The target was a STAS/SEC14 domain-containing protein from a Betaproteobacteria bacterium.

Target sequence: MRYKFTMIHDCLRAELVGRESVDETQEFIRAVAAQAQKTRCPRILVWVRRSRPIFKVEQYRISEYFKQLAANREVRVALLADSEEVRAAHEYIEVLARQQGANVRAFREEPPALEWLKAPVLQSQEKR

Starting binder sequence: GLEEFLRLLEEIKEILDGEPSSEDIEDLKYRARVFRRALRRGDPEDRIEYMKNAIDSIGRQLERYRRSGRSNPEVVRRIREILERMEEVLRAQ

In silico complex, binder last:
């Protein structure tokens, strides 16, 4: 597993290559969270390459990160994949994350993901 | 079991295909597709979890559609019946 971070168009872009295990997934998520906190960037683009699809949300304890994301409605995570299998897993993650109030979305291509990440936050809906 | 649950998800999509497109209709279709793919592509040992999440997710979104003021009551009724059948399949697992 390899990963790197770059800043692009005021978004934190996290490229992940060759992720296969629970431990690698947890390491990557912690690294993304740390980098987002360090840069104070609420717009996170995750590009997953040559990696195993993740449908085991509970086993990977990903739901804990959904709660953290839901607590800060400014934070958005866009998920990109290089395969249909990983994209299907991202769509499953998106549905579960959104049920907990986390701003997570799956995308097929980078331009729409960047557009969504940079869109204004609808604060009137947040207040109910 | 699984084949019946997958058929029920397809039935939900077919009902929604008969409706004019809207954000709520497309979101329900999306959820039906997402859970069908998770059941087919995910690990068999997690199948009960996927079924529970599908029922919960689609049920919550169906209620949002009902409250929108633009819902078709017949569609809501039919999908509720399918969700009940999906619960029966889940209990038989």
């Amino acid at each position: 597993m390899r990963y790197k971070f770059t800043m692009i168009h005021d978004c934190l872009r996290a490229e992940l290559v060759g992720r296969e295990s629970v431990d690698e997934t947890q390491e990557f998520i912690r690294a993304v969270a740390a980098q987002a906190q360090k840069t104070r960037c609420p717009r996170i683009l995750v590009w997953v390459r040559r990696s195993r699809p993740i449908f085991k949300v509970e086993q990977y304890r990903i739901s804990e990160y959904f709660k953290q994301l839901a607590a800060n409605r400014e934070v958005r995570v866009a998920l990109l994949a290089d395969s249909e299998e990983v994209r299907a897993a991202h769509e499953y993650i998106e549905v579960l994350a959104r049920q907990q109030g986390a701003n997570v979305r799956a995308f097929r291509e980078e331009p729409p993901a960047l557009e969504w990440l940079k869109a204004p936050v609808l604060q009137s809906q947040e207040k109910r | 079991g699984l084949e019946e649950f997958l058929r029920l998800l397809e039935e939900i999509k077919e009902i929604l295909d008969g409706e004019p497109s809207s954000e709520d209709i497309e979101d329900l279709k999306y959820r039906a597709r997402v859970f069908r793919r998770a059941l087919r592509r995910g690990d068999p040992e997690d199948r009960i979890e996927y079924m529970k999440n599908a029922i919960d997710s689609i049920g919550r979104q169906l209620e949002r559609y009902r409250r929108s003021g633009r819902s078709n009551p017949e569609v809501v009724r039919r999908i509720r019946e399918i969700l009940e059948r999906m619960e029966e399949v889940l209990r038989a697992q």

All structures and outcomes described here are model predictions, and none was checked by experiment.

The predicted outcome of R31N with E45K was a loss of binding relative to the parent, the best design so far and here the starting binder. In helix 2, R31 had rested against target V95, which N31 only grazed. In helix 3, E45 had formed a salt bridge with target K56, whereas K45 held no lasting contact. These losses probably outweighed any relief from removing R31's positive charge near target R98, and the parent was kept.

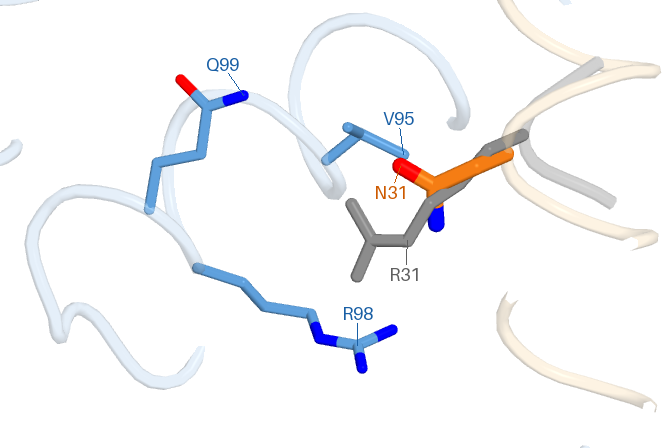
R31N near target V95, R98 and Q99, with the old side chain in gray, the new one in orange and target residues in blue. Here and below, any dashes link polar atoms that lie close in one sampled model; some don't hold up in repeat predictions, and the text doesn't count them.

E49Q with R60Q, both in helix 3, was expected to strengthen the complex. E49 had made marginal contact with target E58 and Y92, and R60 with target Q99. Q49 settled against E58 and Q60 against Q99. Removing a negative charge beside E58 may have helped, although the substitutions were not tested separately. This mutant became the parent.

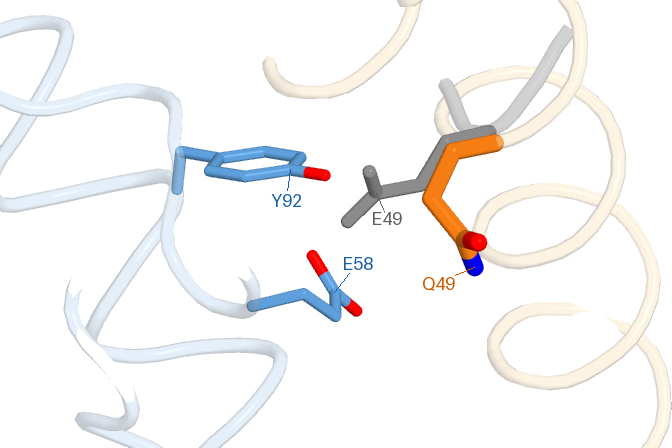
E49Q with target E58 and Y92.

Given R41Y, the binder was predicted to bind better. At this helix 2 position, the parent's arginine had only skimmed target F55, E84 and E85. The tyrosine lay against F55, E85 and A88, suggesting that this partly nonpolar patch suited a ring better than a flexible, charged chain. Binder R33 also gained a salt bridge with target E91. R41Y was carried forward.

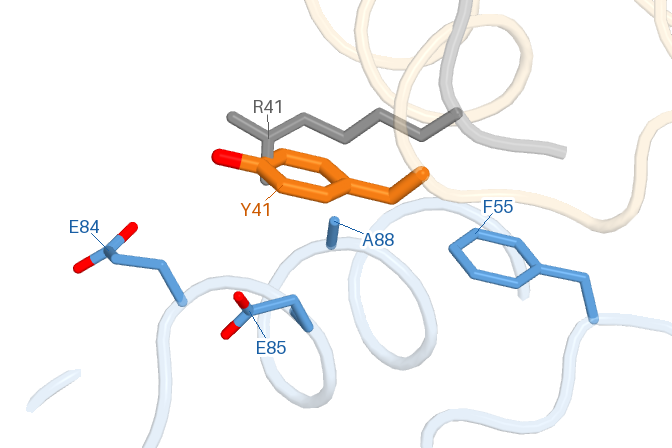
R41Y with target F55, E84, E85 and A88.

The modelled outcome of D27Q with Y50W was a large loss of binding. In helix 2, Q27 still touched target R98 but lacked the aspartate's salt bridge. In helix 3, W50 met target F55 and Y92 as the tyrosine had, while binder A38 lost contact with Y92 and binder N53 with target L96. The larger ring may have crowded its neighbours, but the lost charge pair could also have been responsible. Neither substitution was kept.

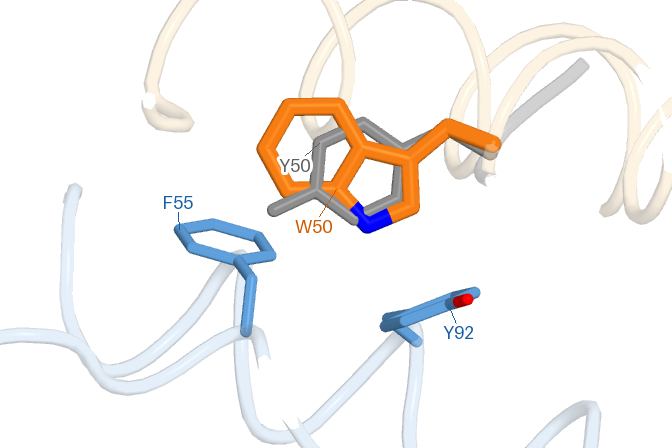
Y50W with target F55 and Y92.

E23R in helix 2 was expected to leave the complex essentially unchanged. The glutamate had brushed target E126, near the C-terminus. The arginine lay against target R128, where repulsion between like charges may have cancelled the benefit of the added contact. The parent was retained.

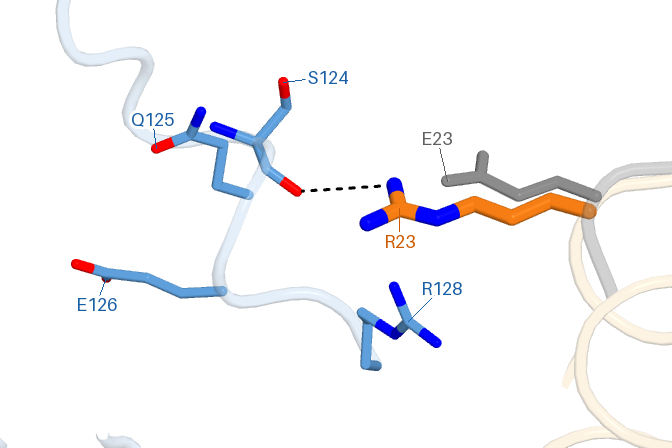
E23R with target S124, Q125, E126 and R128.

With V34E, the binder was predicted to bind far worse. V34, in helix 2, had nestled among target E91, Y92 and V95. The mutant could not be placed reliably on the target, so its contacts were unknown. Burying a carboxylate against nonpolar side chains and beside E91 would plausibly be costly. The substitution was discarded.

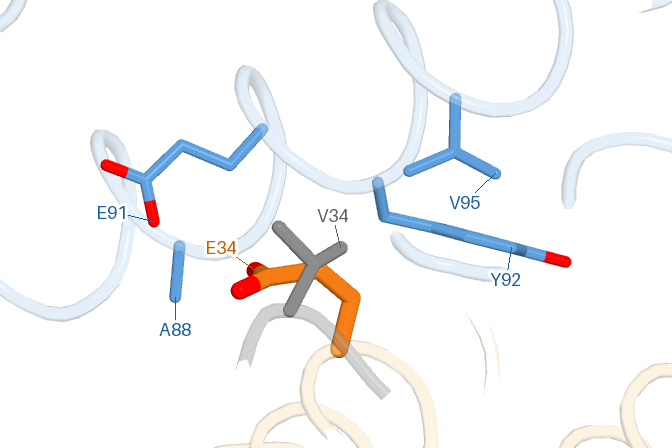
V34E with target A88, E91, Y92 and V95.

The computed outcome of Y50M with S57A, both in helix 3, was a gain in binding. M50 preserved the tyrosine's contacts with target F55 and Y92, and A57 sat against target Q99, which the serine had only grazed. Binder Y30 lost its contact with target E91. A flexible methionine may have fitted the aromatic pair more easily, and alanine generally favors a helix, but their contributions were not separated. This mutant became the parent.

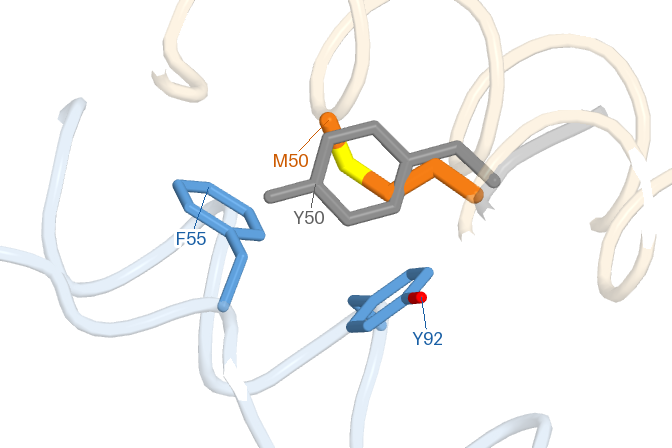
Y50M with target F55 and Y92.

F35W with A38M, both in helix 2, was expected to weaken the complex severely. F35 had contacted target Y92 and V95, and A38 target F55 and Y92. No dependable arrangement was obtained for the mutant. Enlarging both side chains around Y92 probably overfilled a close-fitting region, though either substitution alone might have done so. The parent was kept.

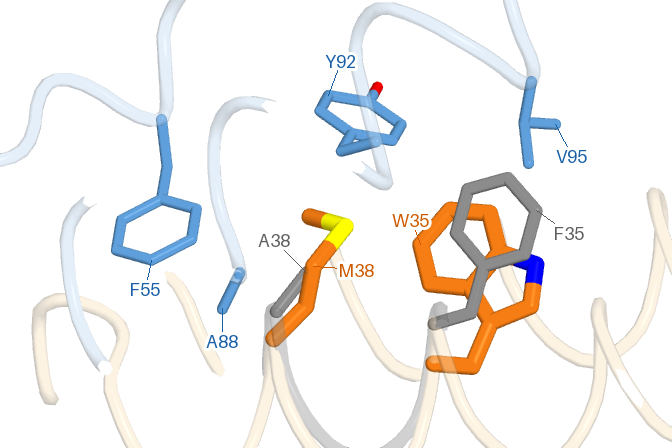
A38M and F35W with target F55, A88, Y92 and V95.

Given Y41I in helix 2, the binder was predicted to bind about as well as the parent. The isoleucine kept the contacts with target F55 and E85, gave up E84 and A88, and reached P53, while binder Y30 regained target E91. The position therefore seemed to need hydrophobic bulk more than an aromatic ring specifically. Y41 was retained.

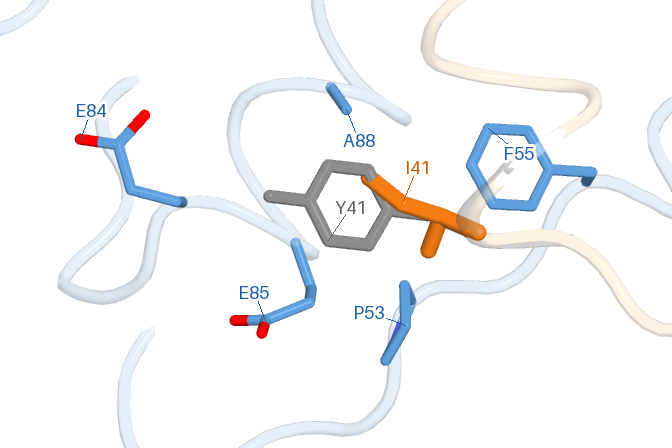
Y41I with target P53, F55, E84, E85 and A88.

The predicted outcome of R33A with A57R was a large loss of binding. R33, in helix 2, had made only slight contact with target E91, and the alanine made no stable contact. In helix 3, R57 extended beyond target Q99 to V95 and L96, and binder Q60 lost its hydrogen bond to the Q99 backbone. A long, charged side chain was probably ill suited to this nonpolar surface, although R33A may have contributed. Both were discarded.

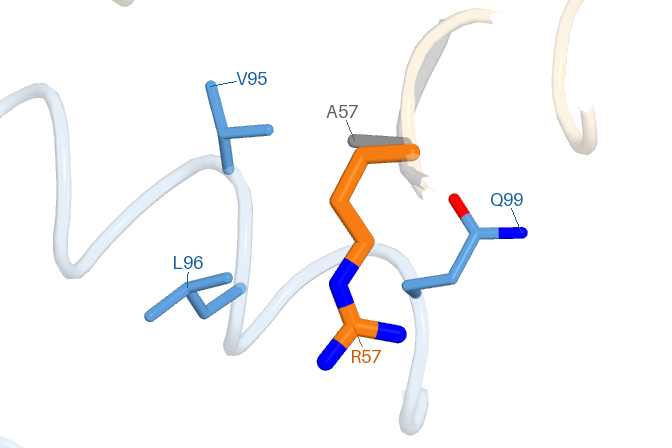
A57R with target V95, L96 and Q99.

D56E in helix 3 was expected to make no real difference to the complex. Both acids only skirted target Q99, so the extra methylene apparently found nothing useful to reach. The parent was unchanged.

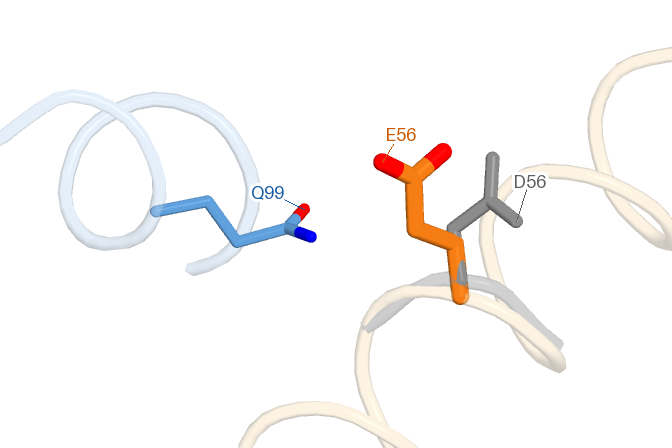
D56E with target Q99.

With Y30N and Q60W, the binder was predicted to bind no differently. In helix 2, Y30 had hydrogen-bonded to target E94 and leaned on E94 and V95, whereas N30 made no persistent contact. In helix 3, W60 stayed against target Q99 without the glutamine's hydrogen bond, and binder A57 lost contact with Q99. New interactions may have compensated, including a hydrogen bond from binder R31 to Q99 and a salt bridge from binder D43 to target K56. The mutant was not adopted.

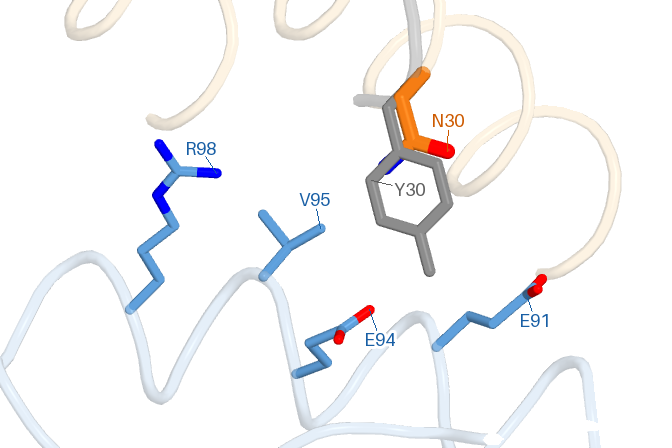
Y30N with target E91, E94, V95 and R98.

The modelled outcome of V34Y in helix 2 was a large loss of binding. The binder shifted on the target, and the tyrosine left the valine's site between target E91, Y92 and V95 to contact F55, V57, A89 and Y92, with a hydrogen bond to the F55 backbone. Binder Y30 lost target E94 and binder R31 lost V95, while binder E23 paired with target R98. The ring was apparently too large for the original site, and V34 was kept.

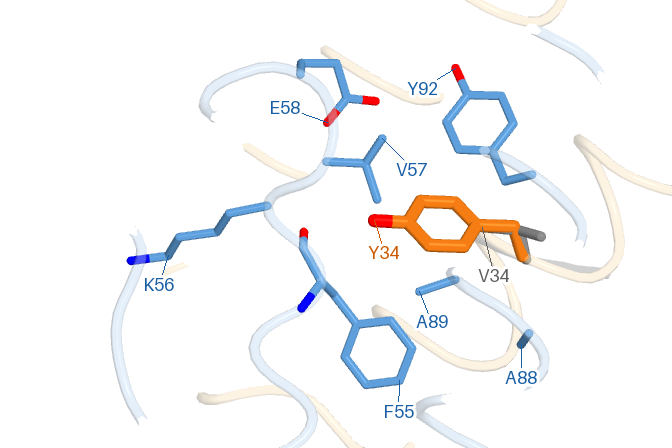
V34Y with target F55, K56, V57, E58, A88, A89 and Y92, with the old binder laid onto the new pose.

G42W, in the loop after helix 2, was expected to weaken the complex. The tryptophan lay against target F55, which the glycine had scarcely reached. Farther away, binder A57 lost contact with target Q99 and binder D56 gained a backbone hydrogen bond to it. These contacts did not clearly explain the result, but the loop may have needed glycine's conformational freedom. G42 was retained.

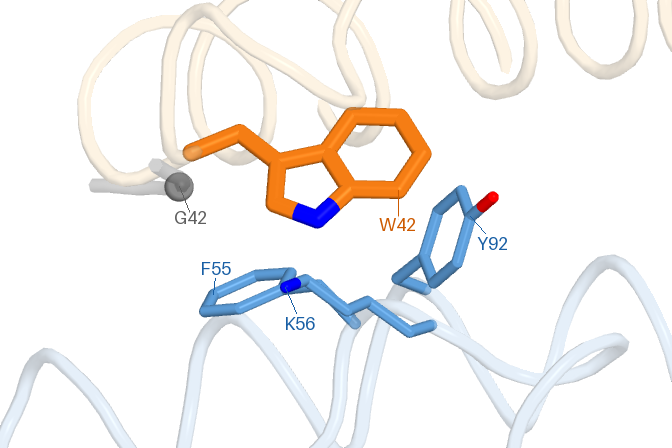
G42W with target F55, K56 and Y92.

Given R33K and V34A, both in helix 2, the binder was predicted to bind much as before. K33 formed a salt bridge with target E91, which the arginine had only brushed. A34 touched E91 but lost target Y92 and V95, while binder Y30 and R37 added contacts with E91. These gains may have masked a cost of the smaller side chain. Position 34 nevertheless seemed to tolerate shrinking better than added bulk or charge. The parent was kept.

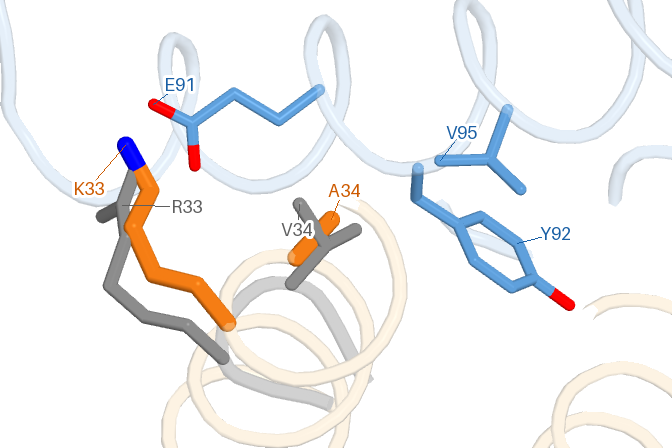
V34A and R33K with target E91, Y92 and V95.

The computed outcome of N53F in helix 3 was no real change in binding. The asparagine had hydrogen-bonded to target E58 and Y92 and touched L96. The phenylalanine lay against all of these and target V57, and binder D43 gained a salt bridge with target K56. Nonpolar contact apparently made up for the lost hydrogen bonds, but N53F was not carried forward.

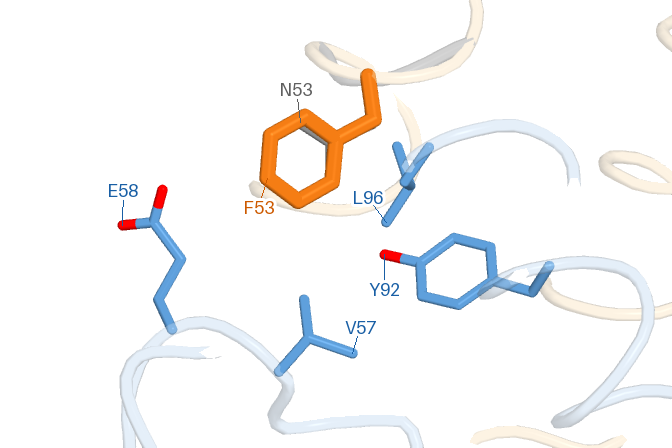
N53F with target V57, E58, Y92 and L96.

E23V with A38Y, both in helix 2, was expected to weaken the complex greatly. Position 23 lost only a glancing contact with target K127. Y38 reached past target F55 and Y92 to V57 and A89, hydrogen-bonding to the F55 and V57 backbone. However, binder M50 lost F55 and Y92, and binder D46 no longer lay against target K56. The tyrosine probably displaced helix 3 from the surface, making it the likelier cause. Neither substitution was kept.

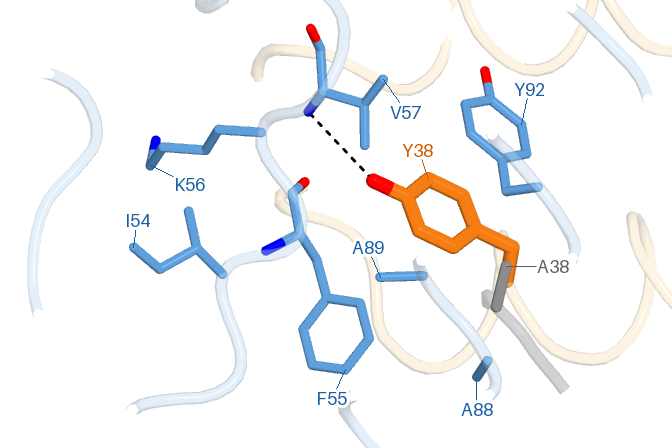
A38Y with target I54, F55, K56, V57, A88, A89 and Y92.

With D43E, in the loop between helices 2 and 3, the binder was predicted to bind no differently. Both acids formed a salt bridge with target R52, suggesting that side-chain length mattered little here. Binder Y30 gained a contact with target R128 without evident benefit, and the parent was retained.

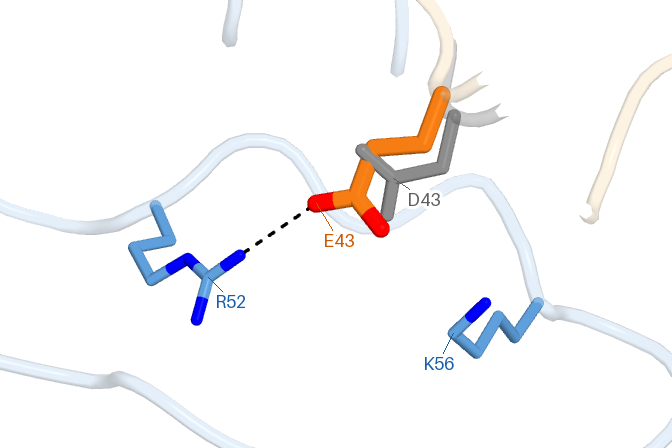
D43E with target R52 and K56.

The best design carried E49Q, R60Q, R41Y, Y50M and S57A. It was predicted to bind far better than the starting binder, and its interface was modelled with confidence.

Final binder sequence: GLEEFLRLLEEIKEILDGEPSSEDIEDLKYRARVFRRALRYGDPEDRIQMMKNAIDAIGQQLERYRRSGRSNPEVVRRIREILERMEEVLRAQ

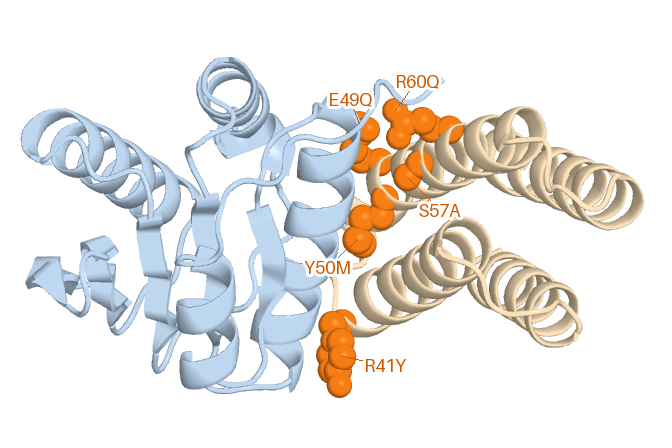
The whole final complex, with the target in pale blue, the binder in pale orange and side chains that differ from the start as orange spheres.

Overall, the predictions favored a close-fitting nonpolar core over target F55, Y92 and V95, supplied by binder V34, F35, A38 and M50. Small side chains suited positions 34 and 38, phenylalanine sufficed at 35, and methionine served at 50. There was room for a larger hydrophobic residue, tyrosine or isoleucine, at binder position 41 beside target F55 and E85. Along helix 3, the favored design used uncharged residues: Q49 at target E58, N53 at E58 and Y92 (where phenylalanine did equally well), and A57 and Q60 at Q99.

Complementary charges surrounded this core. Binder D27 paired with target R98, R37 with E84 and E91, D43 with R52, and E45 and D46 with K56, although the value of each pair was not isolated. Binder positions 23 and 56 appeared to offer little.

The predictions argued against an acid or a large ring at binder position 34 and against tryptophan in place of G42. Mutants that enlarged positions 35, 38 or 50, put arginine at 57, or removed the acid at 27 or 45 also fared poorly, though each carried a second substitution. Bulky side chains often made new contacts of their own while their neighbours lost theirs, so the models favored a good fit over added size.